# A nanobody against a phosphopantetheine-binding protein

The target is a phosphopantetheine-binding protein from Acidobacteriota, possibly a single domain of it.

Target sequence: MVADRLPPPAAREVEDRIMDFVRRELLSPEVNVDREDDLLSGDLLDSVAVLRLAAFVEEEFEFKIQPADFVIENFQNVAVLADYVQRASGR

Starting nanobody, numbered sequentially along the chain: QVQLVESGGGLVQPGGRLRLSCAASGFTSIIFGMQWYRQSPGTERELVAAIEILGGKTDYGDSVKGRFTISRDNAKTTVYLEMNSLKPEDTATYYCSAITGSAEYWGRGTQVTVSS

Backbone model:
């Protein structure tokens, strides 16, 4: 059996809070989203929703996203965003 | 490197139609919007059409509403401008731009000339 690839507990907490916000505030109730689903090219989030997501993570995790960090690599899905937030916020 | 490449310009008769393309390549930054601007000699650039790349919301300058349509193909990172019912007043260099979180980028432009 391949070893479990779950993120560390602090990263799971970050990911879970991001996922909860995305599901409850940014998507219709009918839309199912998983941690690796493409938020950008999949047409799940519009520009306003991406900016709202950025504002949420800044407030929730108490840091500022630098303009240079608005890149596809950091925002493509919930999993990569959680990794970025954990690194940038010192968690 | 980051590039915006416009194509599809040319000479067309009044009442004619053209389709402009703007292909974006080399971007690692999220592109939030792409726009078409135009400029005639001696004038300032004016907004022709804009599209939000995420979500597809569009906006148009008053002089082109109902005649021009902006659209996107996100799989190719390309936006289009369909220009119908062209008038001599539409003669200009048309520029594509892209807005990211860090900067605004511009293409080299493509010439549209509407003349008899």
């Amino acid at each position: 059996m391949v070893a479990d690839r779950l993120p560390p507990p602090a990263a799971r907490e970050v990911e879970d809070r991001i996922m909860d916000f995305v599901r409850r505030e940014l998507l219709s109730p009918e839309v199912n989203v998983d941690r690796e689903d493409d938020l950008l090219s999949g047409d799940l989030l519009d520009s306003v929703a991406v900016l709202r997501l950025a504002a949420f993570v800044e407030e929730e995790f108490e840091f500022k996203i630098q303009p240079a960090d608005f890149v596809i690599e950091n925002f493509q899905n919930v999993a990569v965003l959680a990794d970025y937030v954990q690194r940038a916020s010192g968690r | 490197q980051v590039q915006l490449v416009e194509s599809g310009g040319g000479l067309v008769q009044p009442g004619g139609r053209l389709r402009l393309s703007c292909a974006a390549s080399g971007f690692t930054s999220i592109i939030f919007g792409m726009q078409w601007y135009r400029q005639s000699p001696g004038t300032e650039r004016e907004l022709v059409a804009a599209i939000e790349i995420l979500g597809g919301k569009t906006d148009y300058g008053d002089s082109v509403k109902g005649r021009f349509t902006i659209s996107r193909d996100n799989a190719k990172t390309t936006v289009y401008l369909e220009m119908n019912s062209l008038k001599p007043e539409d003669t200009a260099t048309y520029y594509c731009s892209a807005i990211t979180g860090s900067a605004e980028y511009w293409g080299r432009g493509t010439q549209v000339t509407v003349s008899s």

Every structure and binding verdict here is a prediction from a modelled interface, not a measurement.

## CDR1 and the target's F70 to F75 stretch

Q: The binder's I30, in CDR1, nestles against the target's L40, F70, V71, I72 and F75 and forms a backbone hydrogen bond with F70. Is I30W bad news for binding?

A: Yes, predicted binding suffers relative to the starting design, which stays in place. The mutant has no reliable bound structure. Tryptophan is hydrophobic too, but its double ring is probably too large for this site.

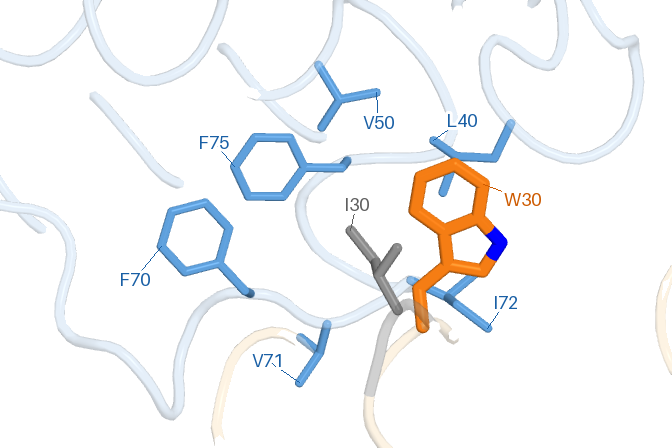
I30W overlaid on the earlier design's pose near target L40, F70, V71, I72 and F75, with the old side chain gray, the new one orange and target residues blue. These views use one predicted model apiece and draw its polar contacts as dashes; the text goes by what most predictions agree on, which may be fewer bonds.

Q: Next door, the binder's S29 only grazes the target's F70, V71 and I72. Is the S29L version a better binder?

A: Yes, it is predicted to be better, and it becomes the best design so far. L29 keeps those light contacts and also reaches the target's P67 and A68. A longer, nonpolar side chain plausibly covers more of this hydrophobic surface than serine can.

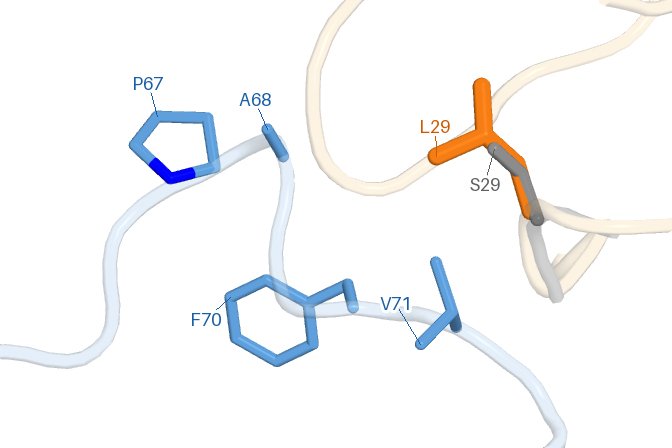
S29L with target P67, A68, F70 and V71.

## Contacts across the three binder loops

Q: The binder's I53, in CDR2, brushes the target's S47, while S102, in CDR3, rests on the target's P67. What would you expect from I53N with S102Y?

A: Expect much weaker binding than the best design so far, so neither mutation is kept. The model cannot place this mutant with confidence. Asparagine may unsettle CDR2, or tyrosine may crowd P67, but the pair does not tell us which.

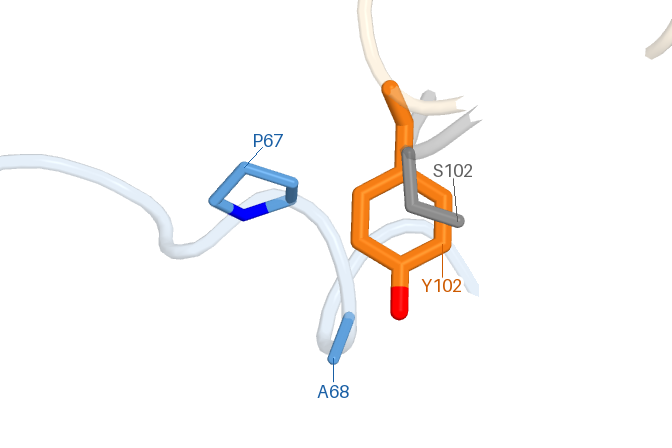
S102Y overlaid on the earlier design's pose near target P67 and A68.

Q: The binder's I30 sits in the hydrophobic patch around the target's F70, and S102 lies against the target's P67. Suppose someone swaps in I30E and S102D. Is that an upgrade?

A: No, it is a large predicted downgrade and is dropped. No dependable complex emerges. Both mutations bring negative charge to nonpolar surfaces, where a carboxylate would likely lose water without gaining a partner.

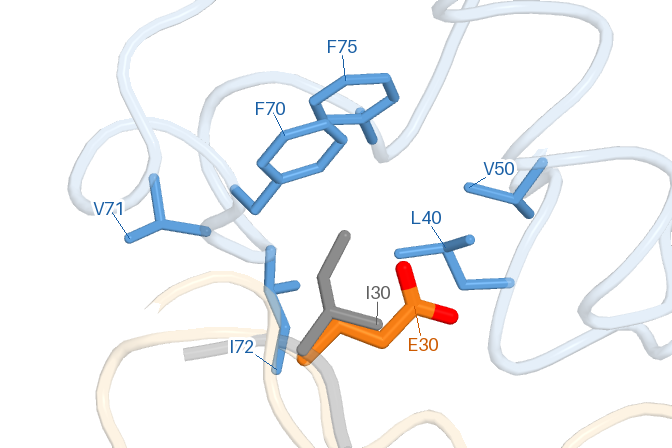
I30E overlaid on the earlier design's pose among target L40, V50, F70, V71, I72 and F75.

Q: The binder's L54, in CDR2, presses against the target's L40, D46, S47 and V50. What is the expected outcome of L54V?

A: Probably greatly diminished binding, so leucine stays. The mutant's position on the target is uncertain. Valine is shorter and branches right beside the backbone, so it likely cannot fill the space between L40 and V50 as leucine does.

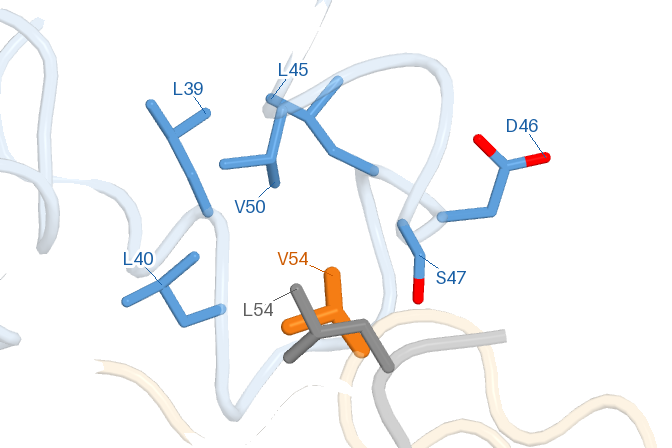
L54V with target L39, L40, L45, D46, S47 and V50.

Q: So if I introduce I30M and S102F, changing the binder's contacts with the target's F70 patch and P67 respectively, does binding go down?

A: Yes, it drops steeply in the prediction, and both are discarded. The model finds no convincing arrangement. Both new residues are hydrophobic, so that property alone seems insufficient. Methionine may lack the compact shape of isoleucine, or phenylalanine may be too bulky beside P67.

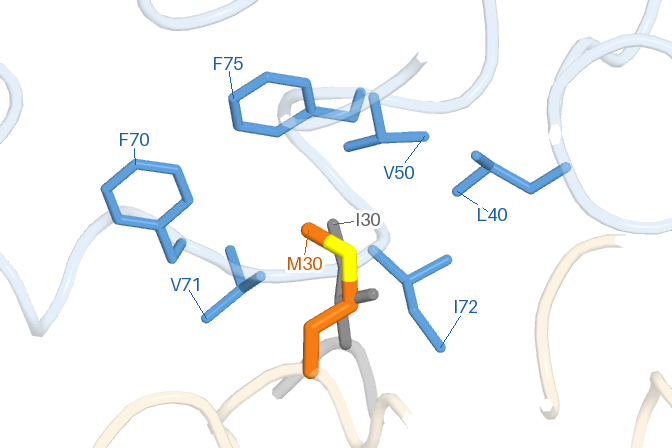
I30M with target L40, V50, F70, V71, I72 and F75.

## CDR1 and the target helix at S47

Q: The binder's F32 lies on the target's S47, V50 and L51, with its backbone hydrogen-bonded to S47, while I30 occupies the neighbouring F70 patch. Is I30V with F32W bad news?

A: Yes, predicted binding suffers badly, and the best design so far stands. The mutant cannot be docked reliably. Valine could leave a gap and tryptophan could overfill its site, though either alone might be responsible.

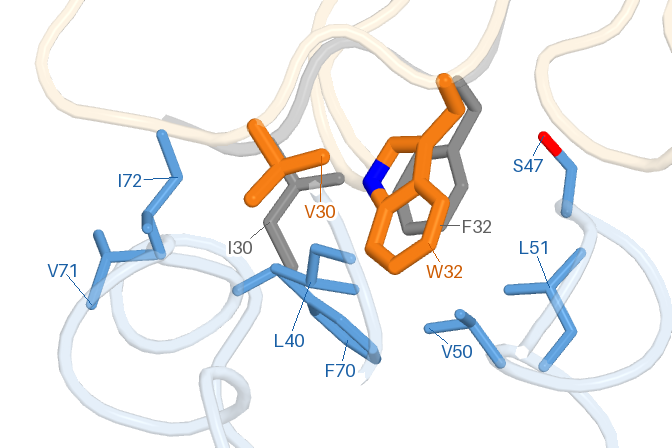
I30V and F32W overlaid on the earlier design's pose near target L40, S47, V50, L51, F70, V71 and I72.

Q: F32G removes the binder's ring from the target's S47, V50 and L51. Is this version a better binder than the best design so far?

A: No, it is predicted to be far poorer and is set aside. No trustworthy bound structure results. Glycine could still offer a backbone hydrogen bond, so the likely costs are lost hydrophobic contact and a floppier CDR1.

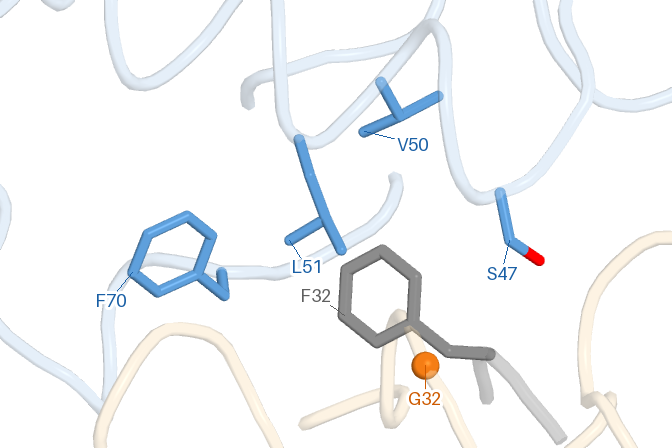
F32G with target S47, V50, L51 and F70.

Q: What would you expect if F32L put a leucine on that same stretch of target helix, at S47, V50 and L51?

A: Expect much weaker binding, so F32 is retained here. The model is unsure how this mutant sits. In this version of the binder, the smaller side chain may provide too little contact to hold the arrangement together.

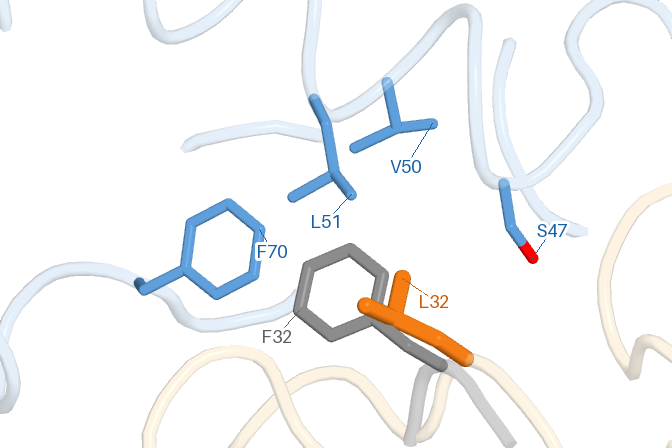
F32L with target S47, V50, L51 and F70.

## The central contacts and their neighbours

Q: The binder's T28, in CDR1, shares a backbone hydrogen bond with the target's I72, and I53 lightly touches the target's S47. Would swapping in T28A and I53V be an upgrade?

A: No, the prediction is a downgrade, and neither is adopted. The complex is no longer well defined. The contacts do not explain this, since alanine can make the same backbone bond and I53 hardly meets the target.

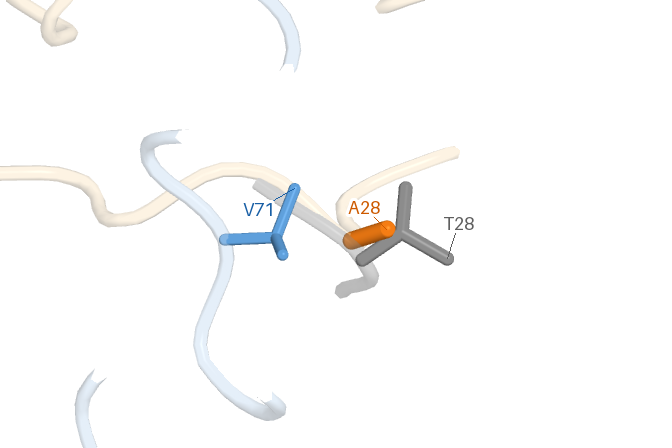
T28A with target V71.

Q: The binder's L29 skims the target's P67, A68 and F70 to I72, while L54 leans on the target's L40, D46, S47 and V50. What is the expected outcome of L29I with L54Q?

A: Probably diminished binding, so both leucines remain. The model settles on no firm placement. A polar amide seems a poor match for L40 and V50, but the changed branching at binder position 29 could also contribute.

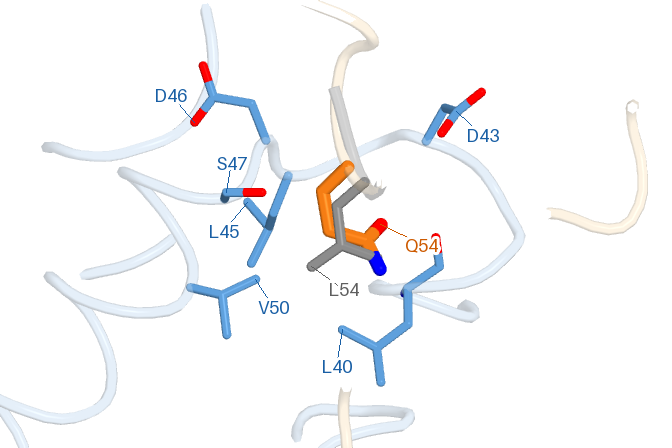
L54Q with target L40, D43, L45, D46, S47 and V50.

Q: The binder's E52, in CDR2, touches the target's S47 and lies near the similarly charged D46. In CDR3, G101 just reaches the target's P67. If I introduce E52R and G101V, does binding go down?

A: No, predicted binding goes up, and this mutant is now the best design so far. R52 forms a salt bridge with the target's D46 and touches S47 and V48, while V101 rests against the target's P67 and F70. Turning repulsion into attraction and adding hydrophobic contact are both plausible gains, though their shares cannot be separated.

Other contacts shift too. The binder's L54 gains backbone hydrogen bonds with the target's S47, and G55 gains one with D43. The binder's T28 loses its bond to I72, I30 loses contact with L40, and framework residue K76 loses a salt bridge with D43.

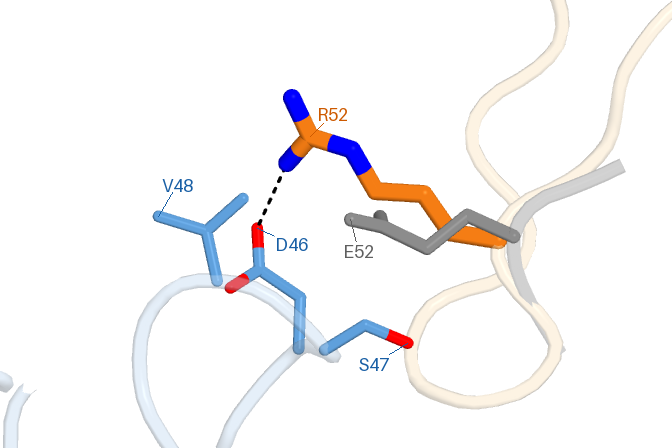
E52R with target D46, S47 and V48.

Q: In this updated binder, F32 still lies on the target's S47, V50 and L51, and I99, in CDR3, has no steady target contact. Is F32L with I99S bad news?

A: No, it is good news: predicted binding rises, and both mutations are carried forward. L32 keeps the backbone hydrogen bond to the target's S47 and the contacts with S47 and L51, but gives up V50. S99 makes no steady contact either. The binder's K76 regains its salt bridge with the target's D43 and hydrogen-bonds to the backbone of S41.

F32L alone fared badly earlier, so its effect appears to depend on context. R52 and V101 may now support the interface, or S99 may alter the loops indirectly. The contacts do not settle which.

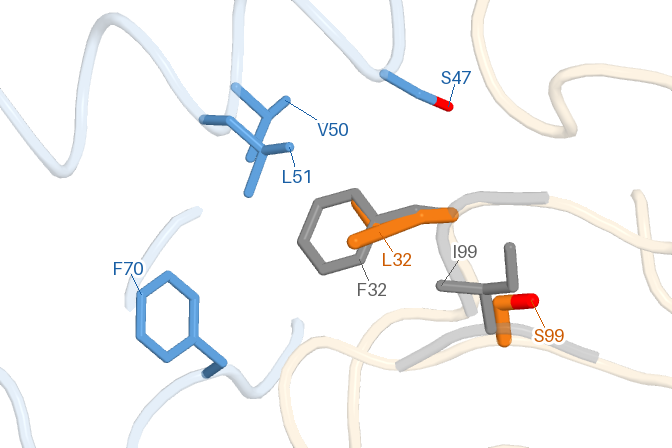
F32L and I99S, with target S47, V50, L51 and F70.

## CDR2 and the target's D43 to V50 stretch

Q: The binder's I30 contacts the target's F70, V71, I72 and F75. L54 contacts the target's L40, D46, S47 and V50 and hydrogen-bonds to S47 through its backbone. Is the version with I30K and L54M a better binder?

A: No, it is predicted to be far poorer than the best design so far and is not kept. Its bound structure is unreliable. Lysine brings charge into a hydrophobic patch, and unbranched methionine may fit less snugly than leucine. Either could account for the loss.

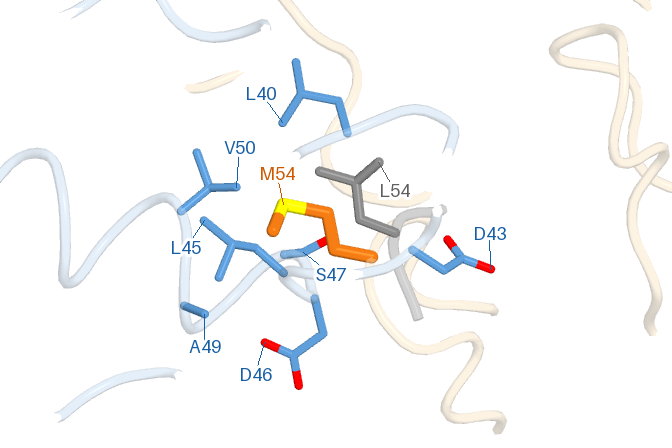
L54M overlaid on the earlier design's pose near target L40, D43, L45, D46, S47, A49 and V50.

Q: The binder's L54 sits by the target's L40, S47 and V50, and the backbone of G55 hydrogen-bonds to the target's D43. What would you expect from L54I with G55A?

A: Expect much weaker binding, so both original residues stay. The model cannot seat the mutant securely. Isoleucine branches near the backbone, as valine does, and alanine restricts backbone angles open to glycine. Even these modest changes may distort a closely fitted loop.

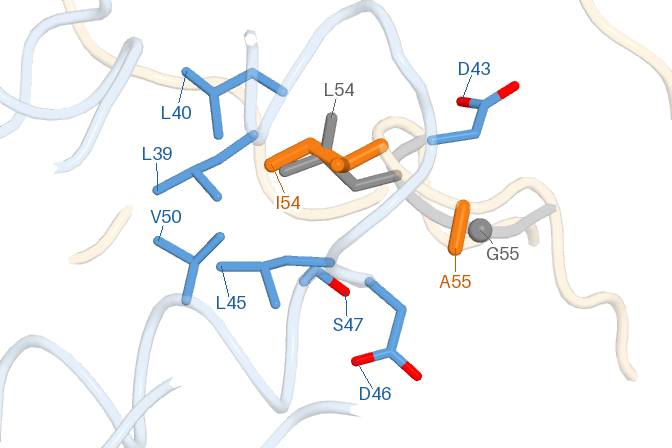
L54I and G55A with target L39, L40, D43, L45, D46, S47 and V50.

Q: Suppose someone swaps in G55W alone, where the binder's backbone bonds to the target's D43. Is that an upgrade?

A: No, it is a large predicted downgrade, and glycine remains. No credible complex is found. The loop may need a conformation that favors glycine, or there may be no room for a side chain.

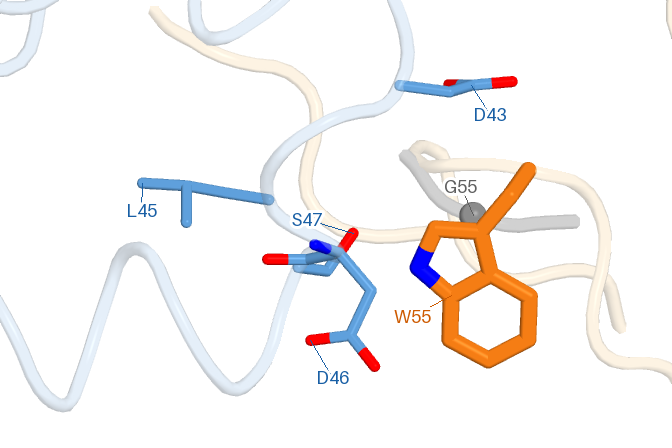
G55W overlaid on the earlier design's pose near target D43, L45, D46 and S47.

Q: What is the expected outcome of G55D, at that same backbone contact with the target's D43?

A: Probably sharply diminished binding, so this is dropped too. The mutant's placement is doubtful. Aspartate could be repelled by the target's D43 and D46, but uncharged tryptophan also fares badly, which points to the loss of glycine as a shared cause.

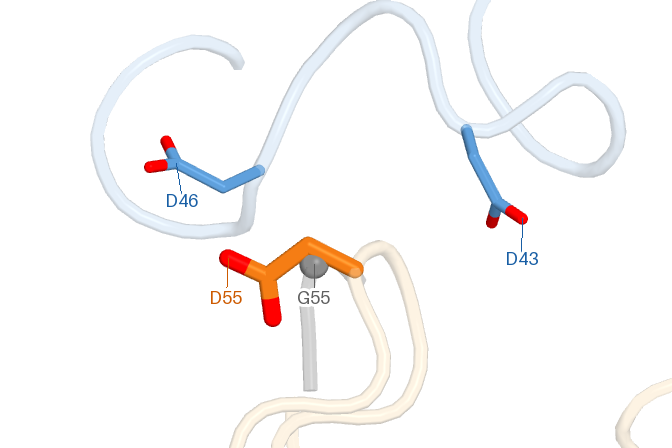
G55D with target D43 and D46.

Q: The binder's R52 forms a salt bridge with the target's D46 and touches V48, while S102 now only grazes the target's P67. If I introduce R52K and S102N, does binding go down?

A: Yes, predicted binding falls a long way, and neither is retained. K52 lies against the target's S47, without the salt bridge or the V48 contact. N102 sits more firmly on P67, but the binder's G55 loses its bond to D43. Positive charge alone may not suffice, as arginine reaches farther and offers more hydrogen-bond donors. S102N may share the blame.

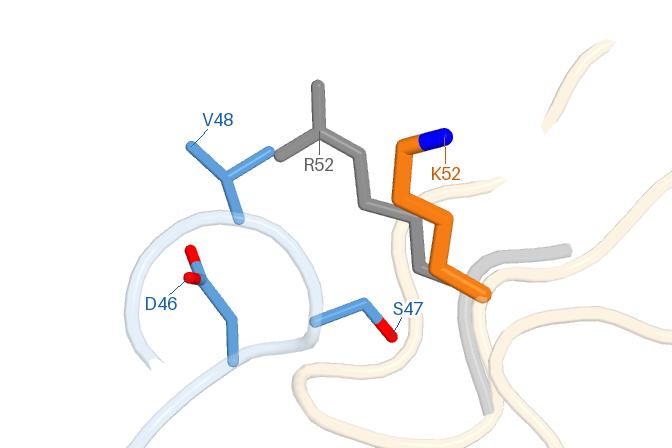
R52K with target D46, S47 and V48.

Q: The binder's R52 pairs with the target's D46, and L54 fits against the target's L40, D46, S47 and V50. Is R52W with L54V bad news?

A: Yes, predicted binding suffers heavily, and the best design so far is unchanged. The model gives no dependable binding position. Tryptophan cannot form the salt bridge, and L54V was already unfavorable alone in an earlier design, so both may contribute.

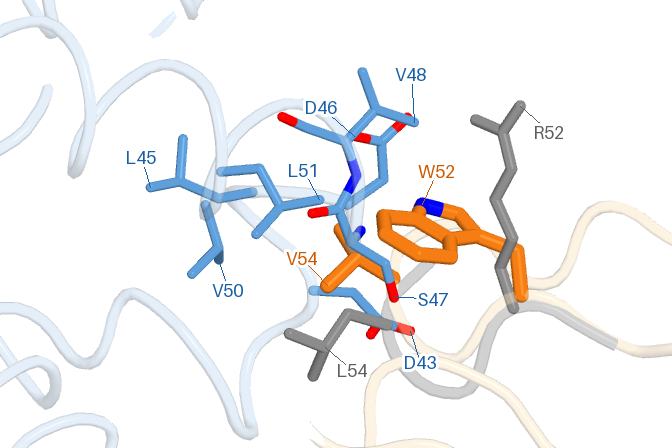
L54V and R52W overlaid on the earlier design's pose near target D43, L45, D46, S47, V48, V50 and L51.

## The whole interface

The best design overall carries S29L, F32L, E52R, I99S and G101V. It is predicted to bind far better than the starting nanobody, with a confidently modelled interface.

Final sequence: QVQLVESGGGLVQPGGRLRLSCAASGFTLIILGMQWYRQSPGTERELVAAIRILGGKTDYGDSVKGRFTISRDNAKTTVYLEMNSLKPEDTATYYCSASTVSAEYWGRGTQVTVSS

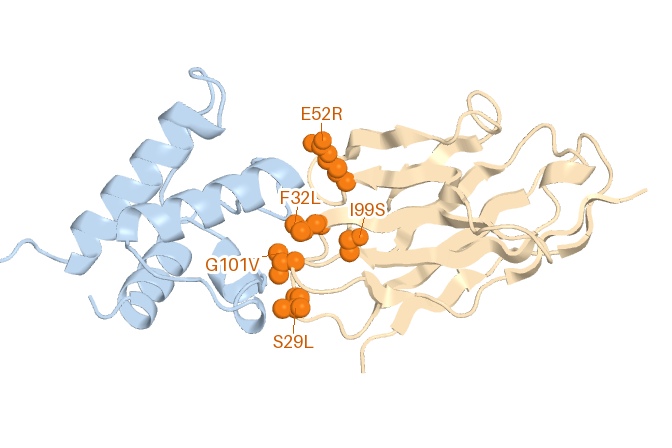
The final complex, with the target pale blue, the binder pale orange and side chains that differ from the start shown as orange spheres.

On the target's hydrophobic surface, the predictions favor nonpolar side chains of moderate size. The binder's I30 covers F70, V71, I72 and F75, while L54 fits against L40, D46, S47 and V50. Every mutant that changes either is predicted to bind worse, though many carry a second mutation. The binder's L29 adds contact with A68 and F70, and V101 with P67 and F70. Binder position 32 appears to need a hydrophobic side chain against S47 and L51, with leucine favored only alongside the other changes.

Near the target's acidic residues, the predictions favor positive partners: the binder's R52 for D46, and framework R72 and K76 for D43. They also favor glycine at binder position 55, whose backbone bonds to D43, in a design that keeps the backbone bonds from I30 to the target's F70 and from L32 and L54 to its S47.

The predictions argue against tryptophan at binder position 30, glycine at 32, valine at 54 and replacing G55. Less directly, because the evidence comes from paired mutations, they discourage charge in the hydrophobic patch, anything but arginine facing D46, and replacing the small serine at binder position 102.